How do you grip a surface that is greasy and acidic at once? Our target, a DUF6894 domain-containing protein from Bradyrhizobium, presents hydrophobic side chains from its strands and helix, with carboxylates close by. A binder has to cover the former without leaving the latter short of water or partners.

Here is the target: MGRYFFDVIADGELTTDEEGMILPDMASVRREVSLSLADLARDTVRREGCPRLAISVRNEDGPICEAVFQWGLETKH

And here is our starting nanobody: EVQLVESGGGLVQPGGSLRLSCAASDYDFSFYRMGWYRQAPGKGREFVAAIFLRSLTNYADSVKGRFTISRDNSKNTVYLQMNSLRAEDTAVYYCAAGRYASSTPDYWGQGTQVTVSS

Modelled complex:
């Protein structure tokens, strides 16, 4: 059991999670971060100029992990 | 620009339930911290519940255990399930959205009336 915070970084803009969430284990943390990233990525792929999306997870002791999504379209000849 | 439209308000007896919905019109819905606030006559606007990302929730002490906030990011909609309603829950309920954790919400709906009366 621990309290975990999920900060979002998109196109250089940080949204800080001030409240956090109580989760039982790291498997639960990975599931939450993965599902949340997928939702954000769906919304992000319709925007140009946001090539990197991340969710940084921390607890009261500091950073734990970060999940990252990068995408882009390049026009070829 | 975000447009927020609430629905689901009405008249209900004490102990009853209502489910409020708020539809949002924005590509970035998943990035918003969505919330519900309420304002009773002659009182200030009061925080009720908020949700960030998929399931990071916070509630006012007065509604914990009775109200549940949820969201469907694929439908750009946030919900407030209100159970065990009491007369003191009577208010206009507002949907709100913000991208900043510590700020007052940037966008507000027009409100929906909830009346709890026998």

Every structure and binding outcome here is computed, not measured. Numbering runs sequentially along each chain, not by an antibody scheme, and residues belong to the binder unless I assign them to the target.

## Variant 1: F31Q/F52H

We begin with two aromatics. F31, in CDR1, rests on target V8, A10, L40 and L53, and F52, in CDR2, on target V8 and T15. For F31Q/F52H, predicted binding is weakened relative to the start. No reliable pose emerges. Losing hydrophobic surface is a plausible cause, but we cannot divide the blame.

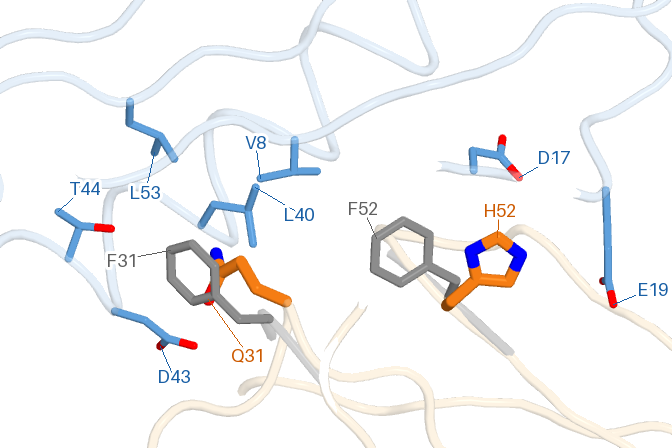
F31Q/F52H laid onto the earlier pose, with old side chains gray, new ones orange, and target residues, including V8, D17 and L40, blue. In every panel, a dashed line is a polar contact in that particular model; the description keeps to bonds found in a majority of the models.

## Variant 2: F52T/S102R

F52T/S102R replaces that same CDR2 ring, along with a CDR3 serine lying against target E18. The pair seems to hurt predicted binding. The binder's placement is uncertain, so contacts cannot tell us why.

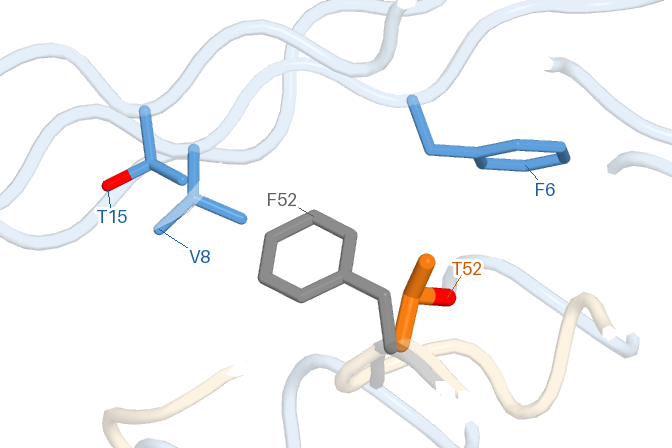
F52T laid onto the earlier pose, beside target F6, V8 and T15.

## Variant 3: L56G

L56G removes a CDR2 side chain that leans on target F6 and M21. The predicted outcome is a large gain of affinity, and we carry it forward. Glycine only grazes target M21, but L53 now reaches target F6, and the F29 backbone hydrogen-bonds to target D43. Some contacts go, including R54's salt bridge to target E32. Removing bulk probably lets the loops settle differently.

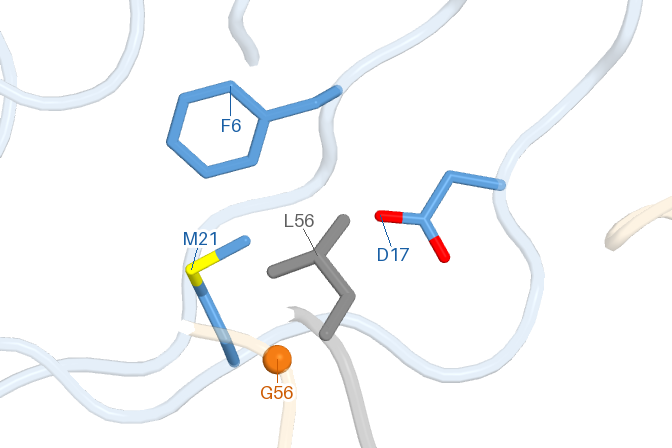
L56G with target F6, D17 and M21.

## Variant 4: Y100P

In CDR3, Y100 hydrogen-bonds to the target backbone at F6 and V8 and contacts target V8, T15 and D17. With Y100P in place, the binder is predicted to underperform the best design so far. Proline keeps only target T15, presumably because it lacks tyrosine's reach and hydroxyl.

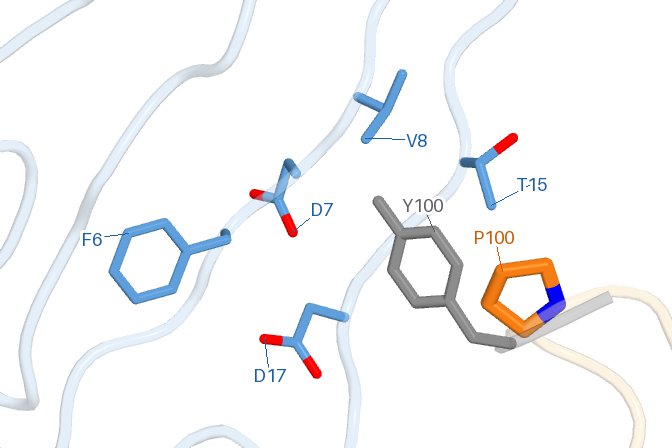
Y100P with target F6, V8, T15 and D17.

## Variant 5: Y27R

Y27R puts a positive charge where a CDR1 tyrosine lies against target R47. The modelled hold is neither tighter nor looser, so tyrosine stays. Arginine just brushes target D43, R46 and R47, suggesting that the old contact contributes little.

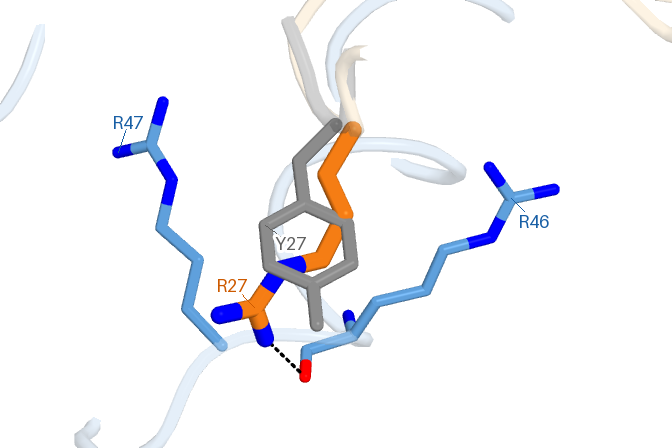
Y27R with target R46 and R47.

## Variant 6: F31V

F31V, on its own, shrinks the side chain covering target V8, A10, L40 and L53. Predicted binding is greatly weakened relative to the best design so far, with no dependable pose. Valine is hydrophobic too, so size and shape probably matter here.

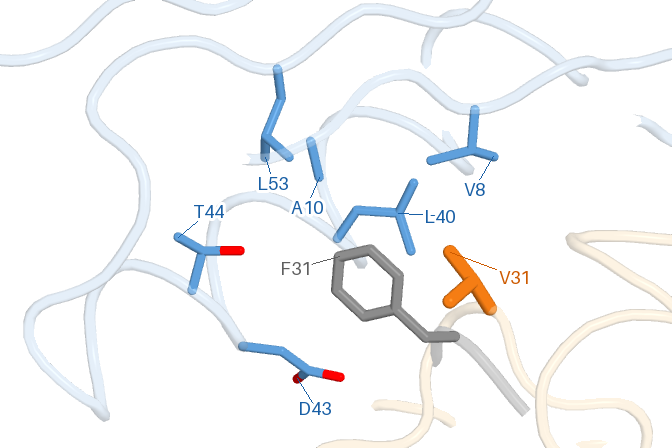
F31V laid onto the earlier pose, near target V8, A10, L40 and L53.

## Variant 7: F31I/R54V

F31I/R54V changes that ring again, plus a CDR2 arginine that touches target L35 and pairs with target D39. This seems to hurt predicted binding badly. Isoleucine reaches only target V8 and L40. Valine keeps the backbone bond to target E32 and touches target L35 and S36, but forms no salt bridge. Either loss could be responsible.

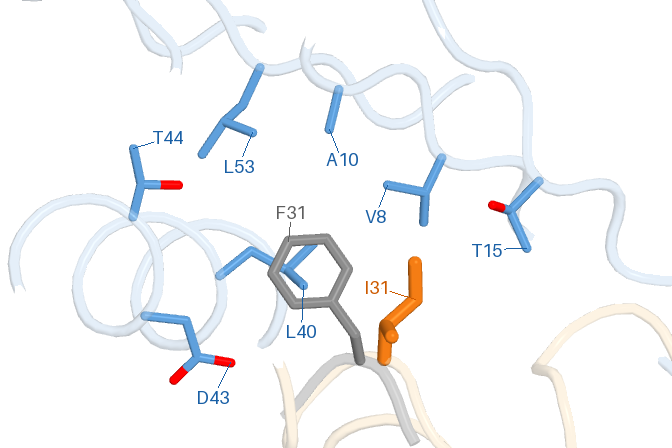
F31I with target V8, A10, L40 and L53.

## Variant 8: D28P

D28P replaces a CDR1 aspartate that forms a salt bridge with target R47. The prediction is a gain of affinity, and we keep it. Proline still rests against that arginine, while D26 pairs with target R46 and S30 bonds to the backbone of target D39. Proline may steady a loop shape that suits the helix.

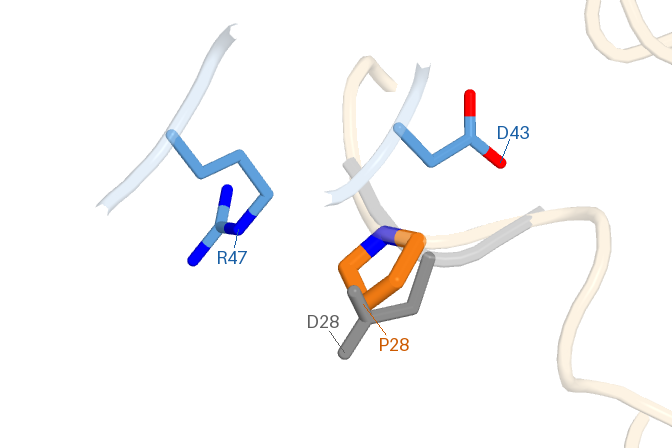
D28P with target D43 and R47.

## Variant 9: R33K

R33, in CDR1, pairs with E19 in the target's acidic loop. With R33K in place, the binder is expected to fall far short of the best design so far. The salt bridge survives, yet F31 loses target V8, R99 loses target T15, and Y100 shifts from target E18 to D17. Arginine's geometry may help position the surrounding interface.

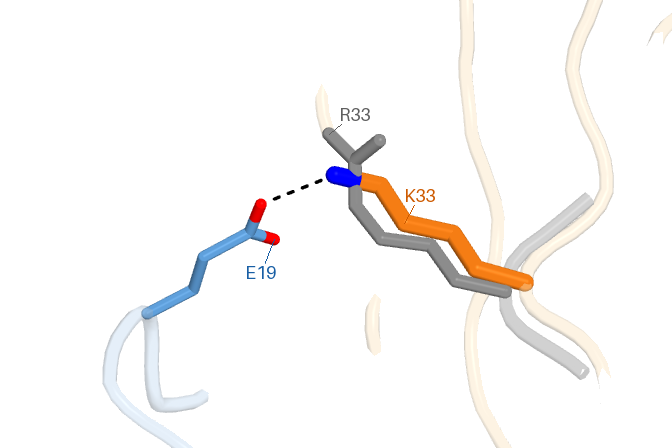
R33K with target E19.

## Variant 10: G56N

G56N restores a side chain where glycine skims target M21. The computed hold is looser. Asparagine touches that methionine and hydrogen-bonds to target D17, but CDR1 loses links to target R46 and D43. Several contacts seen with leucine return, suggesting that a side chain here pushes the binder toward its earlier seating.

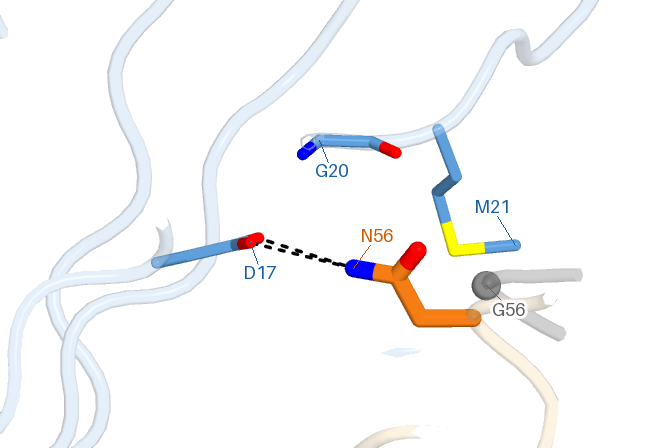
G56N with target D17, G20 and M21.

## Variant 11: Y27L/F52H

By now, Y27 only grazes target D43 and R47, and F52 lies against target D17. For Y27L/F52H, predicted binding improves on the best design so far, and both are carried forward. Leucine has no lasting target contact, while histidine adds a hydrogen bond to target D17. A polar ring plausibly suits that carboxylate, though neither substitution is tested alone. Recall that F52H fares worse alongside F31Q in the starting design, so context matters.

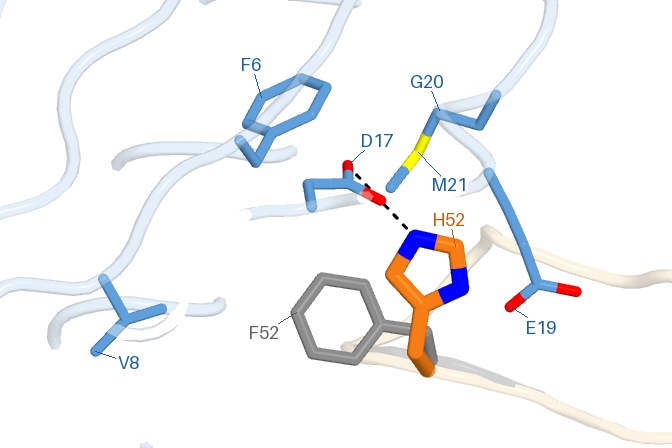
F52H with target residues including V8, D17 and E19.

## Variant 12: Y100L

Y100L replaces a ring that now spans target T15, T16 and E18. In the prediction, it seems to hurt binding. Leucine retains only target T15, and neighbouring A101 loses target E18 and E19. The ring may brace CDR3 against the acidic loop.

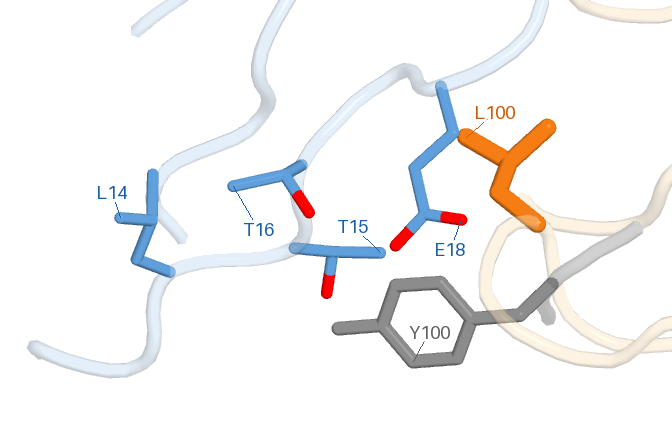
Y100L with target T15, T16 and E18.

## Variant 13: R54K

R54K keeps the charge of the arginine that lies along target L35 and pairs with target D39. The predicted outcome is a large loss of affinity. Lysine preserves the salt bridge but loses the packing, while F31 loses target V8 and A10, and H52 its bond to target D17. As at position 33, charge alone appears insufficient.

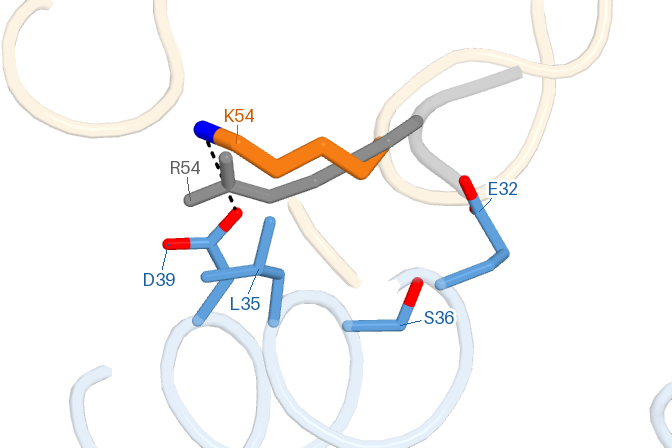
R54K with target E32, L35, S36 and D39.

## Variant 14: N58Q

N58, in CDR2, hydrogen-bonds to target E19. With N58Q in place, the binder is predicted to roughly match the best design so far, and we retain asparagine. Glutamine trades the bond for packing, and R99 gains a salt bridge to target E13, so the changes may offset each other.

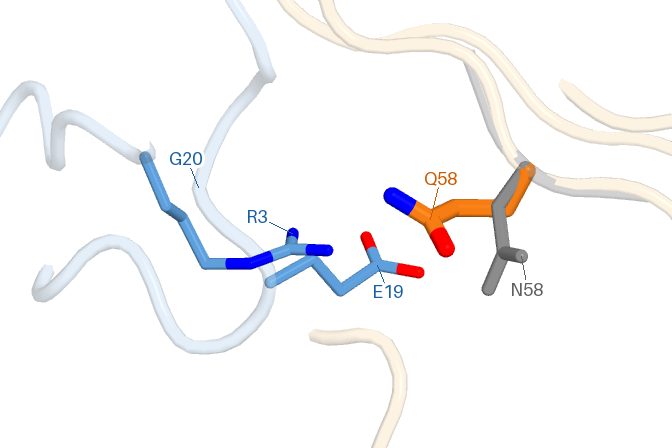
N58Q with target R3, E19 and G20.

## Variant 15: S55F

S55F replaces a CDR2 serine that bonds to target E32 through both backbone and hydroxyl. The expected hold is far looser, and no convincing pose is found. A bulky ring cannot replace that hydroxyl and may not fit.

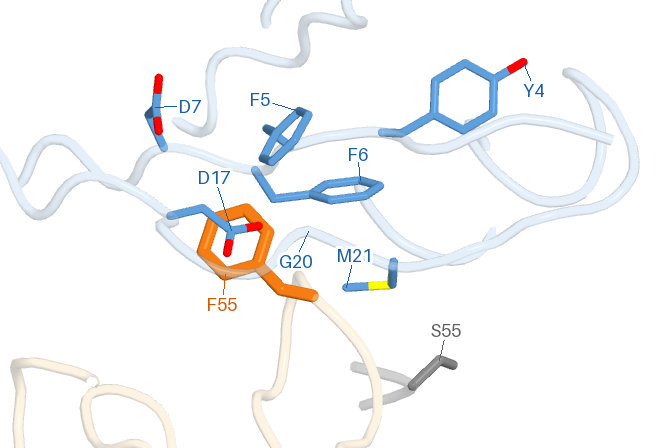
S55F laid onto the earlier pose, near target F6, D17 and M21.

## Variant 16: P28T/Y100L

P28T/Y100L changes the proline against target R47 and the tyrosine across target T15, T16 and E18. Predicted binding is much weakened relative to the best design so far. Threonine contacts target D43 instead, leucine keeps only target T15, and A101 and S102 lose backbone bonds to target E18. Since Y100L alone costs less, losing proline probably adds to the damage.

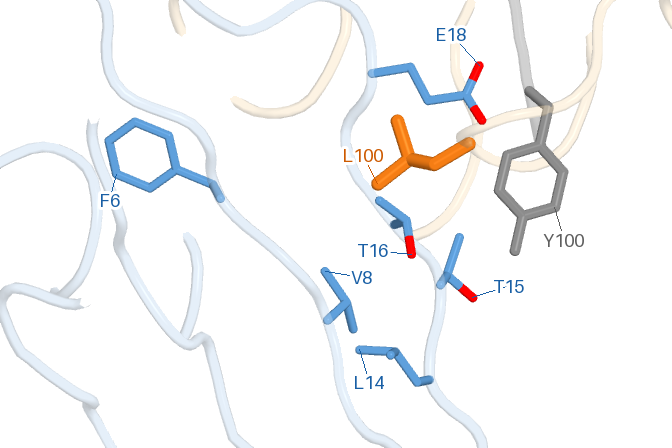
Y100L with target V8, T15, T16 and E18.

## Variant 17: R99K

R99K alters a CDR3 arginine that scarcely reaches target T15. It seems not to matter for predicted binding, and is not kept. Lysine makes the same glancing contact, so there is probably little to disturb.

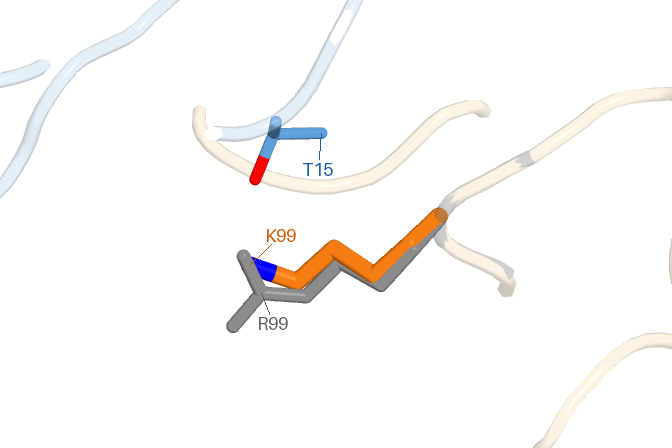
R99K with target T15.

## Variant 18: G56D

G56D introduces a carboxylate where glycine lightly touches target G20 and M21. We get a large predicted loss of affinity, without a trustworthy pose. Crowding would fit the leucine and asparagine results, and repulsion from target D17 may add to it.

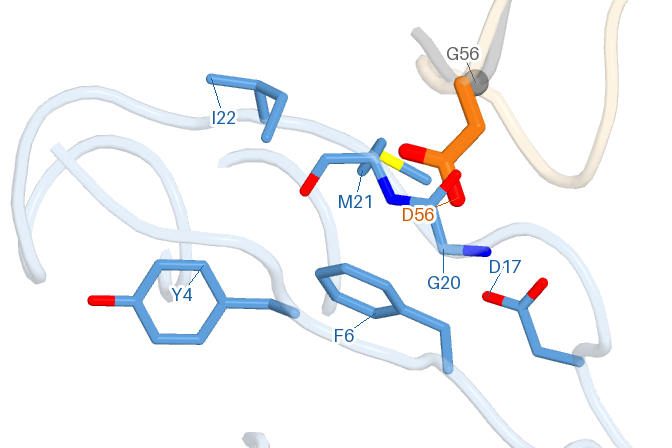
G56D laid onto the earlier pose, near target D17, G20 and M21.

## What the target asks for

The best design overall carries Y27L/D28P/F52H/L56G and is predicted to bind far better than the start, with a confidently modelled interface.

Here is its sequence: EVQLVESGGGLVQPGGSLRLSCAASDLPFSFYRMGWYRQAPGKGREFVAAIHLRSGTNYADSVKGRFTISRDNSKNTVYLQMNSLRAEDTAVYYCAAGRYASSTPDYWGQGTQVTVSS

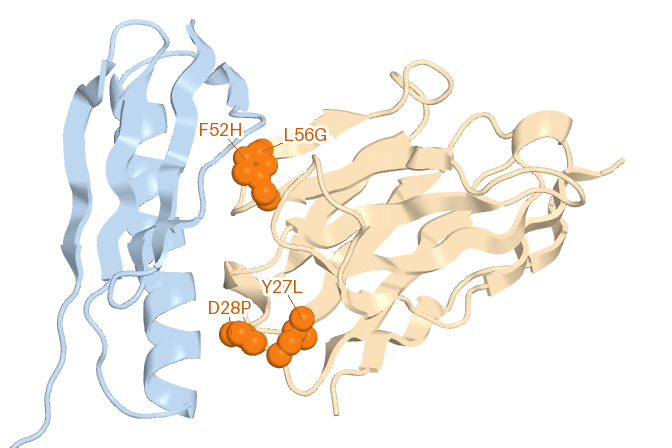
The final complex, with the target pale blue, the binder pale orange, and side chains that differ from the start as orange spheres.

So what do the predictions favor? On the target's hydrophobic patch, they favor a full aromatic ring at binder position 31. Along the helix, they favor arginine at 54, which meets both target L35 and D39, a small hydrogen-bonding serine at 55 facing target E32, and proline at 28 against target R47. Around the acidic loop, they favor arginine at 33 and tyrosine at 100, with histidine at 52 supported only in combination with Y27L. At 56, glycine beats every side chain tried.

Positions 27, 58 and 99 tolerate the substitutions we have seen. Elsewhere, the predictions argue against shrinking the rings at 31 and 100, adding bulk at 55 or 56, and treating lysine as a stand-in for arginine at 33 or 54, even when the salt bridge survives.